A helical glutamine on the target, a glyoxalase from Bacteroidota, takes hydrogen bonds at both its side chain and its backbone from the starting nanobody. All structures and effects here come from computation, and none has been tested by experiment.

Target sequence: MRPEIITQPSESVLESFQNQTLRPILKQQNELLLAIFRQYVSVRKGAFYKLSETEQLEYISHSVKRDMKFKHYLEGIIAGHFTLEEYQLFLENEEELTKRLINLLVQRLQSQLRLLTK

Starting nanobody, numbered sequentially along the chain: EVQLQASGGGFVQPGGSLRLSCAASGSSFSDYGMGWFRQAPGKEREFVSAIYDFEGDVSYYADSVKGRFTISRDNSKNTVYLQMNSLRAEDTATYYCAPGFLGFLSGDSDYWGQGTQVTVSS

Structure prediction before any mutation:
């Protein structure tokens, strides 16, 4: 009798969910995400706008990855757009797909930095 | 995960030029922004340039390199380039490529490749 091998989820499974579910939702919600980030900065007295461009990129990464209240808020907004089937798939690989979602959120905001600073 | 390999460094006189390359393997190259960072001996690693694939290329530069360095990408080859012109002694460093700013402040050293040495000296 052969023992069952415990394996990590394949990159193709994670990449498929990312490209078929996460990216389309992030694109659809782009204007809302920009508005949410502007509000986040406003509550903090606009310190973001006094930073250099490099520091602004770091601010975005830190805020989305390390401010757990903000991170969970953003995660909830995106997950609210899952179908039930998508949510069940997400849960099967939750740790890795959460990392991918957070990275995509950071990338999306950083790529639009000049729009955020207008 | 993205596996990154920087290359193209070398020895050059002040005012010279070099082109660095960063080839990605493993994970999809287009999933992340890509960045160049550098570290001189005894100094903190610092940001040089980044490029994002967002409805066309979006690029950023540290003030110290603006106008001298140009970042570009070729998605068909999973490669990012850094064209370095008008090189100065203070550009001497080991240059690293990494996914955007994803690992820069967190100390996620697993994203950093081997780096490539650039030495600018007369």

That glutamine is target Gln110, held by binder Tyr52 in CDR2 and Tyr60 in the framework. CDR1 lies near target Arg23, and CDR3 spans the helices bearing target Glu58 and Asn103. Each round mutates the running best, initially the starting nanobody.

Round 1 changes Tyr52 to Phe. The tyrosine packs against target Gln107, Gln110 and Ser111 and hydrogen-bonds to Gln110. What this variant is predicted to do to binding is reduce it. Phe52 keeps the packing but loses the bond, suggesting that the hydroxyl matters on this polar surface.

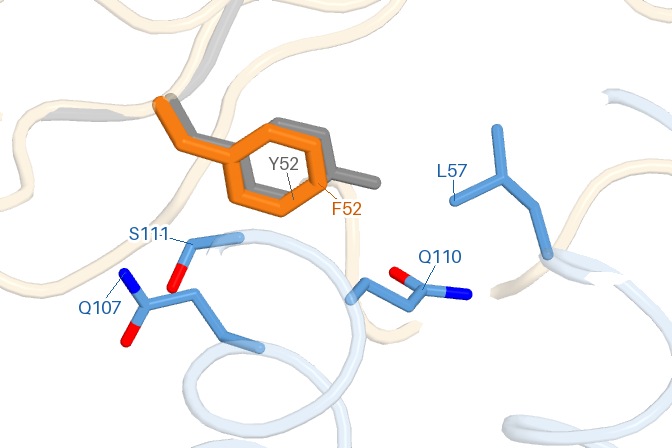
Tyr52 to Phe beside target Gln107, Gln110 and Ser111, with the old side chain gray, the new one orange and target residues blue. Dashes in these pictures mark polar contacts in a single prediction; some don't hold up in repeat predictions, and the text doesn't count them.

Round 2 combines Ser30 to Ile, Tyr32 to His, Tyr52 to Lys and Phe104 to Trp. Ser30 grazes target Arg23, while the aromatics rest on target Asn103, Gln110 and Glu58, respectively. Following these mutations, the binder is expected to bind much more weakly. No reliable pose emerges, so the cause is uncertain, though losing Tyr52 may contribute.

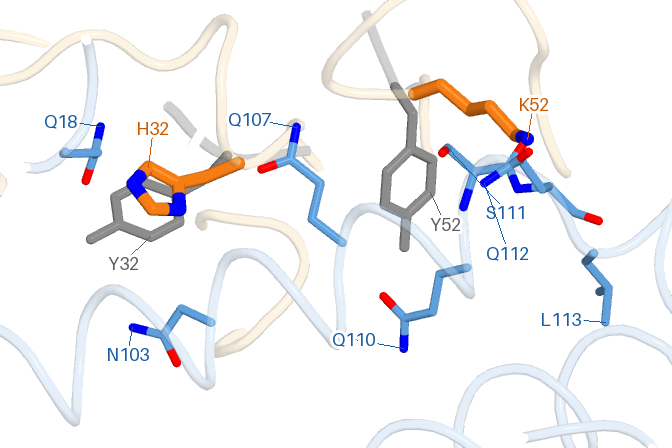
Tyr52 to Lys and Tyr32 to His, laid onto the earlier pose near target Asn103, Gln107 and Gln110.

Round 3 makes Ser28 to Thr, Glu55 to Asp, Gly56 to Tyr and Gly100 to Pro. Only Ser28 reaches the target, brushing Glu15. This variant is a stronger predicted binder and becomes the running best. Thr28 hydrogen-bonds to target Glu15, Asp55 forms a salt bridge with target Arg108, and Tyr56 bonds to target Asn30 and Gln112. Pro100 skims target Gln110 and may stiffen CDR3. The added polar contacts plausibly help, but no mutation can be credited alone.

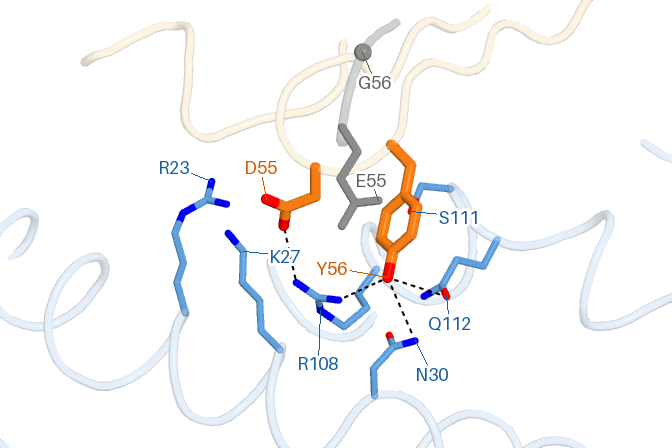
Gly56 to Tyr and Glu55 to Asp near target Asn30, Arg108 and Gln112, with the old binder laid onto the new pose.

Round 4 introduces Ser27 to Thr, Pro100 to Phe, Phe101 to Tyr and Phe104 to Leu. Ser27 and Pro100 lightly touch target Glu11 and Gln110. Phe101 now packs on target Asn103 and Val106, and Phe104 on target Thr54, Leu57 and Glu58. The modelled effect is a large reduction in binding. Without a dependable pose, contacts cannot explain it.

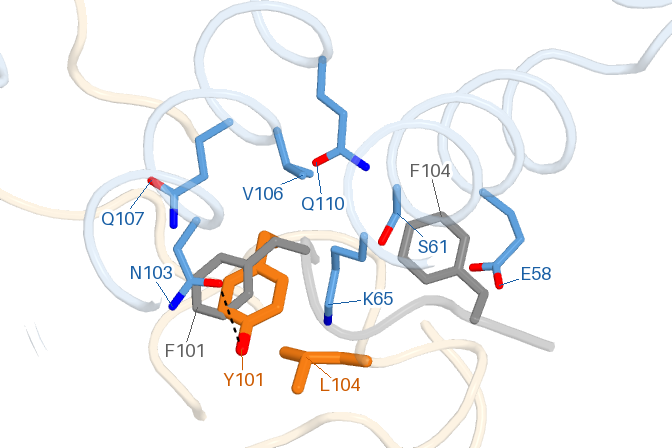
Phe101 to Tyr and Phe104 to Leu near target Glu58, Asn103 and Val106.

Round 5 changes Tyr52 to Ile, Pro100 to Gly, Phe104 to Pro and Ser106 to Thr. Tyr52 and Pro100 meet target Gln110, Phe104 covers the patch around target Leu57, and Ser106 grazes target Arg66. The binder is then predicted to bind far more weakly. Ile52 lacks the Gln110 bond, Pro104 only brushes Glu58, and the other new residues make no lasting contact. Removing both rings probably costs the most.

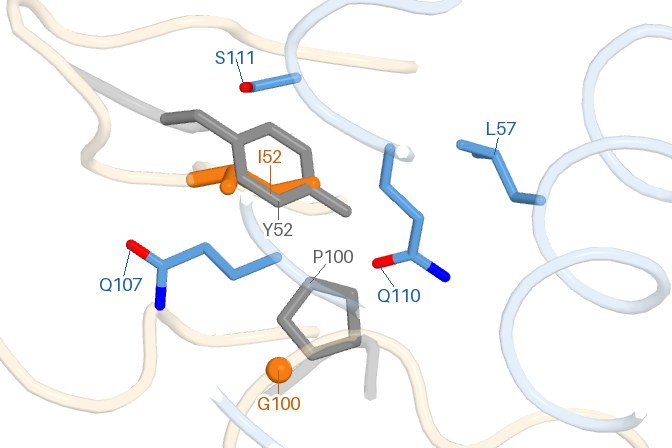
Tyr52 to Ile and Pro100 to Gly near target Gln107, Gln110 and Ser111.

Round 6 changes Phe101 to Asp, replacing the ring on target Asn103 and Val106. The variant is computed to be about as effective as the running best, which stands. Asp101 still packs there, and adds a salt bridge to target Lys65 and a hydrogen bond to target Gln107. These may offset the lost ring.

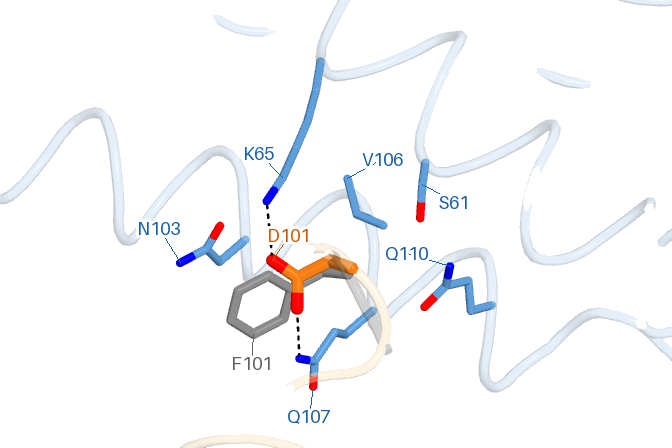
Phe101 to Asp among target Lys65, Asn103, Val106 and Gln107.

Round 7 combines Asp31 to Asn, Tyr52 to Phe, Pro100 to Ala and Phe101 to Gly. Asp31 pairs with target Arg23 and bonds to target Gln18, while the others contact the helix bearing target Gln110. Predicted binding falls sharply. The pose shifts, Asn31 moves to target Asn103 and Leu104, Phe52 lacks the Gln110 bond, and Ala100 and Gly101 make only glancing contacts. Losing charge, hydroxyl and packing together likely unseats the binder.

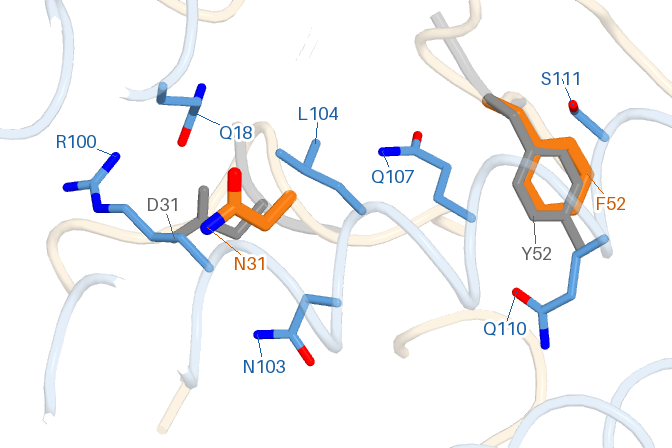
Asp31 to Asn and Tyr52 to Phe near target Gln18, Asn103 and Gln110, with the old binder laid onto the new pose.

Round 8 changes Pro100 to Thr, at the edge of target Gln110. The binder is expected to bind about as strongly as before, and the proline stays. Thr100 hydrogen-bonds to Gln110, perhaps merely replacing a bond to water.

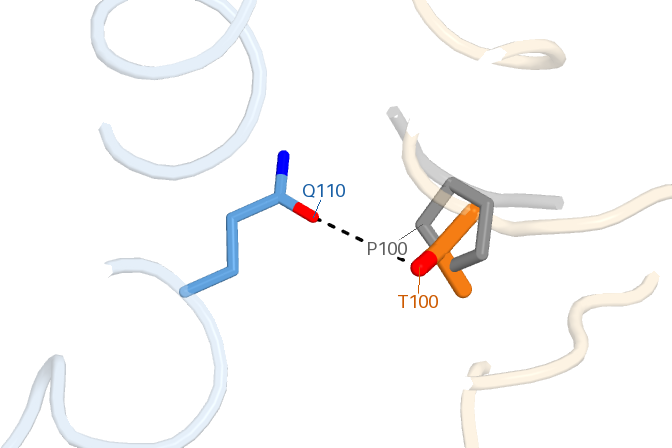
Pro100 to Thr beside target Gln110.

Round 9 makes Phe54 to Asn, Tyr56 to Asp, Leu102 to Asp and Phe104 to Leu. The aromatics pack on target Gln107, Gln112 and Leu57, respectively, and Leu102 brushes target Ser61 and Lys65. This is a much weaker binder in the model. Asp102 gains a salt bridge to Lys65, but Asn54, Asp56 and Leu104 make little or no contact. The new charge pair apparently cannot repay the lost packing.

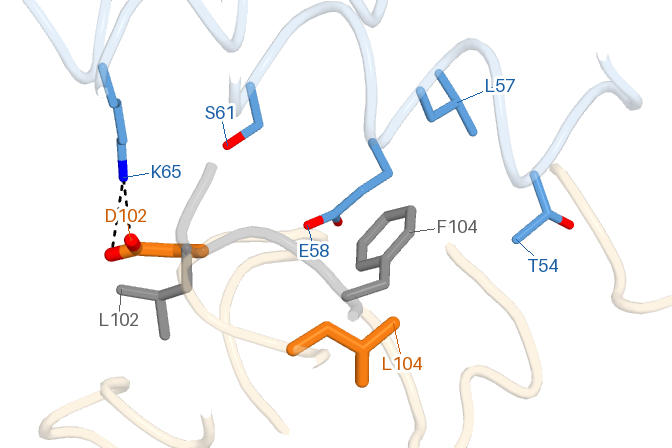
Phe104 to Leu and Leu102 to Asp near target Leu57, Glu58 and Lys65.

Round 10 introduces Tyr32 to Gln, Phe101 to Tyr, Gly103 to Phe and Phe104 to Leu. Tyr32 grazes target Arg23, Arg100 and Gln107, and Gly103 bonds through its backbone to target Ser61. The phenylalanines sit on target Val106 and Leu57. The computed effect on binding is essentially nothing, and the running best is unchanged. Gln32 remains peripheral and Tyr101 keeps the old packing. Phe103 takes over target Thr54, Leu57 and Glu58 as Leu104 moves away, suggesting that either position can supply this ring.

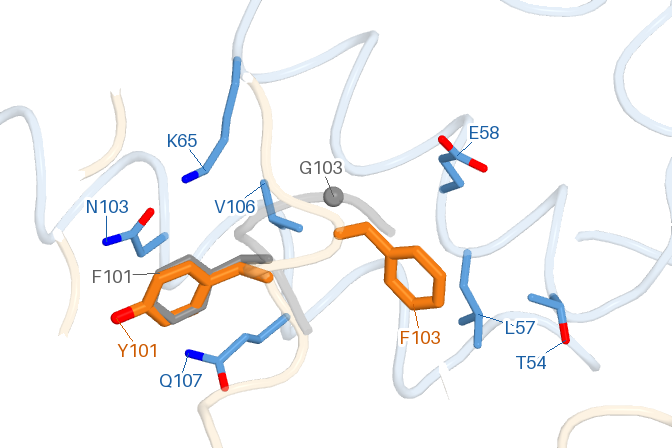
Phe101 to Tyr and Gly103 to Phe near target Thr54, Leu57, Glu58 and Val106.

Round 11 changes Gly26 to Glu, at a CDR1 position with no stable target contact. The binder is predicted to bind more weakly. Glu26 makes none either, so contacts do not explain the loss. The loop may prefer glycine's backbone freedom.

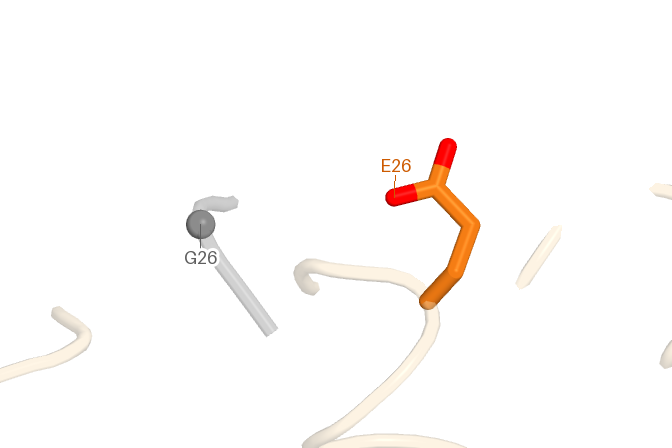
Gly26 to Glu, with the old binder laid onto the new pose and no target residue close enough to draw.

Round 12 combines Gly26 to Ser, Thr28 to Ser, Ser30 to Pro and Leu105 to Trp. Gly26 is clear of the target, Thr28 bonds to target Glu15, and Ser30 and Leu105 skim target Arg23 and Glu58. The variant is a weaker predicted binder. Ser28 keeps its bond, and Trp105 bonds to Glu58 and packs on target His62, but binder Phe104 slips off target Leu57. That slip or an altered CDR1 backbone could be responsible.

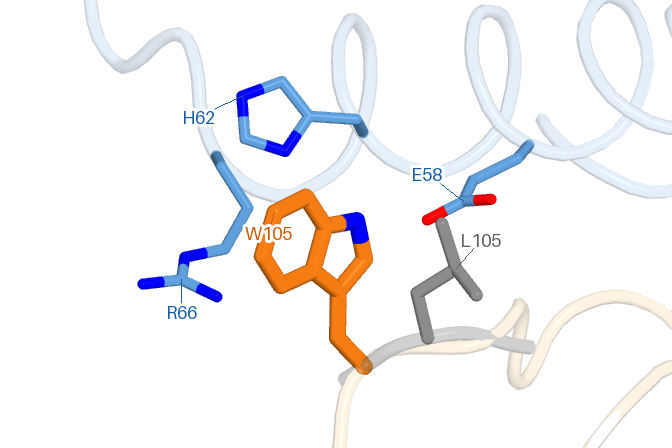
Leu105 to Trp near target Glu58, His62 and Arg66, with the old binder laid onto the new pose.

Round 13 changes Phe101 to Asn, at the contact with target Asn103 and Val106. Modelled binding drops steeply. Asn101 keeps that packing and bonds to target Asn103 and Gln107, but unlike aspartate it cannot form a salt bridge with target Lys65. The position seems to need a ring or a negative charge.

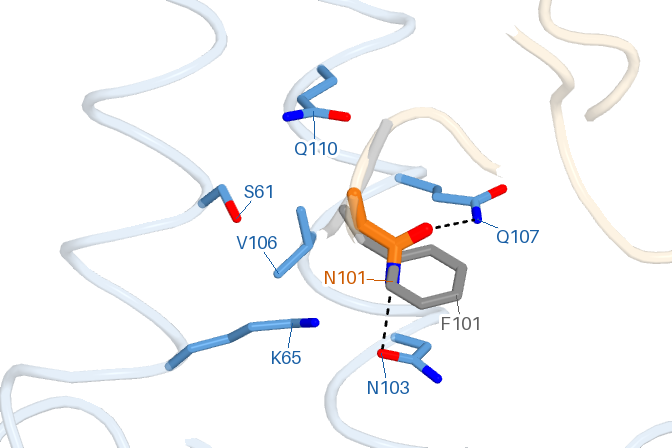
Phe101 to Asn among target Lys65, Asn103, Val106 and Gln107.

Round 14 changes Asp57 to Val, at a CDR2 position with no persistent target contact. The binder is expected to bind more strongly and becomes the running best. Val57 makes no steady contact either, although binder Phe54 regains target Ser111. The benefit is probably indirect, perhaps through loop shape.

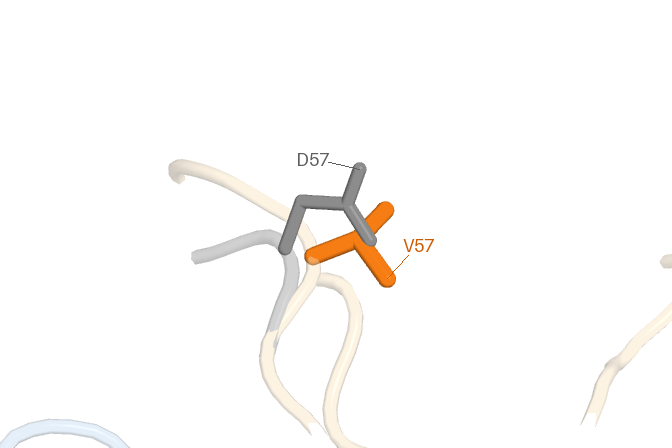
Asp57 to Val, with no target residue close enough to draw.

Round 15 makes Tyr52 to Phe, Tyr56 to Gly, Phe101 to Asp and Leu105 to Pro. Tyr52 bonds to target Gln110, Tyr56 now only brushes target Gln112 and its neighbors, and Phe101 covers target Val106. Leu105 now packs on target His62, Lys65 and Arg66. The variant is computed to be a weaker binder. Asp101 again pairs with Lys65, but the Gln110 bond and the contacts of Tyr56 and Leu105 vanish, which likely accounts for the decline.

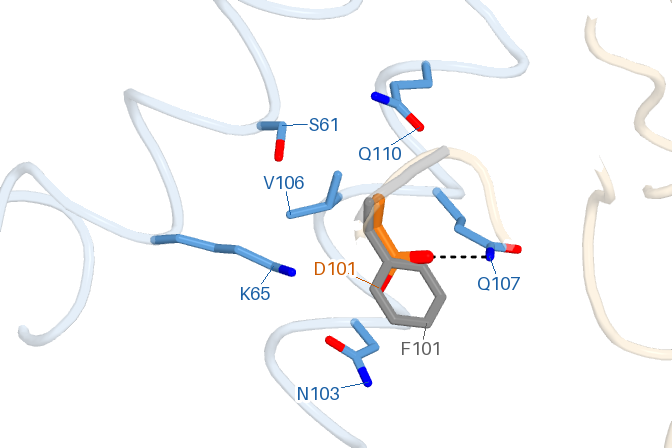
Phe101 to Asp near target Ser61, Lys65 and Gln107.

Round 16 introduces Asp31 to Ser, Tyr32 to Thr, Phe54 to Ser and Gly107 to Pro. Asp31 pairs with target Arg23, both rings pack on target Gln107, and Gly107 grazes target Arg66. The predicted effect is a large loss of binding. Ser31 and Thr32 bond to target Asn103 and Ser54 to target Arg108, while binder Leu105 leaves target Lys65 and Arg66. Small hydroxyl side chains seem poor substitutes for the salt bridge and rings.

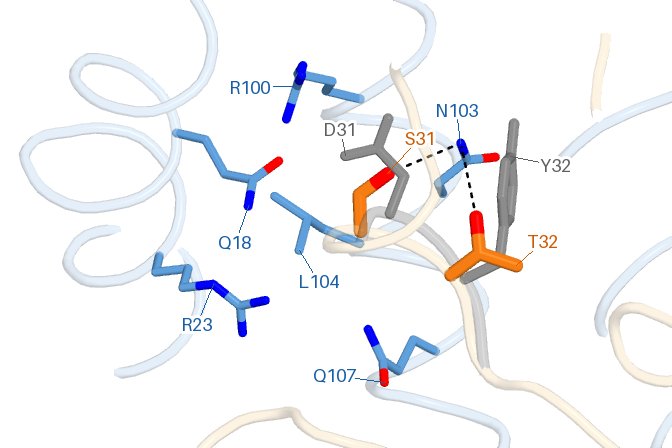
Asp31 to Ser and Tyr32 to Thr near target Arg23, Asn103 and Gln107, with the old binder laid onto the new pose.

Round 17 combines Asp31 to Leu, Phe54 to Ser, Phe101 to His and Phe104 to Trp. Asp31 pairs with target Arg23, and the phenylalanines pack on target Gln107, Val106 and Leu57, respectively. The binder is predicted to bind more weakly. His101 and Trp104 preserve most of their packing, but Leu31 rests on Arg23 without a salt bridge and Ser54 only skims target Ser111. These losses are plausible causes, though neither is isolated.

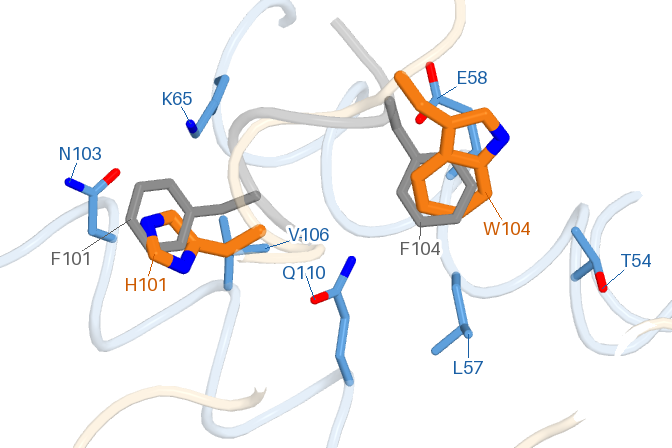
Phe101 to His and Phe104 to Trp near target Leu57, Glu58, Asn103 and Val106.

The best design overall comes from round 14 and carries Ser28 to Thr, Glu55 to Asp, Gly56 to Tyr, Asp57 to Val and Gly100 to Pro. Its interface is modelled with confidence, and it is predicted to bind far better than the starting nanobody.

Final sequence: EVQLQASGGGFVQPGGSLRLSCAASGSTFSDYGMGWFRQAPGKEREFVSAIYDFDYVVSYYADSVKGRFTISRDNSKNTVYLQMNSLRAEDTATYYCAPPFLGFLSGDSDYWGQGTQVTVSS

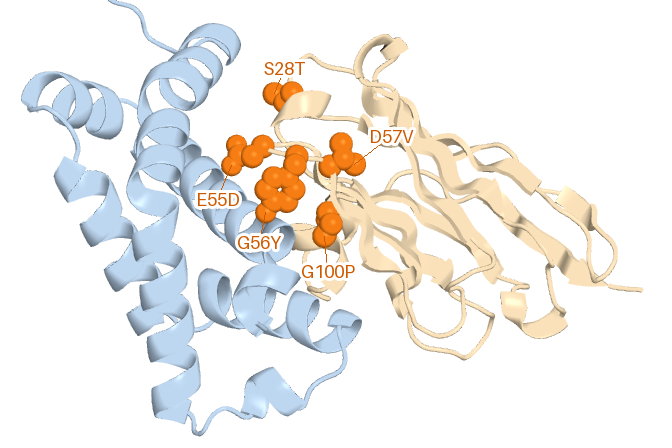
The final complex, with the target pale blue, the binder pale orange and side chains that differ from the start as orange spheres.

For this target, the predictions favor aromatic rings laid against the helices, with acids facing the basic residues. Binder Tyr52 needs its hydroxyl for target Gln110. Position 101 suits phenylalanine on target Val106 or aspartate paired with target Lys65, and a ring at 104 or 103 should cover target Thr54, Leu57 and Glu58.

On less direct evidence, the predictions also favor binder Asp31 and Asp55 opposite target Arg23 and Arg108, Phe54 on target Gln107, and Leu105 on target His62, Lys65 and Arg66. Framework Phe47 and Tyr60, never mutated, pack around target Leu57. Valine is preferred to aspartate at binder position 57. The changes to avoid are replacing Gly26 or Tyr52, placing asparagine at 101, and trading several rings for small polar side chains.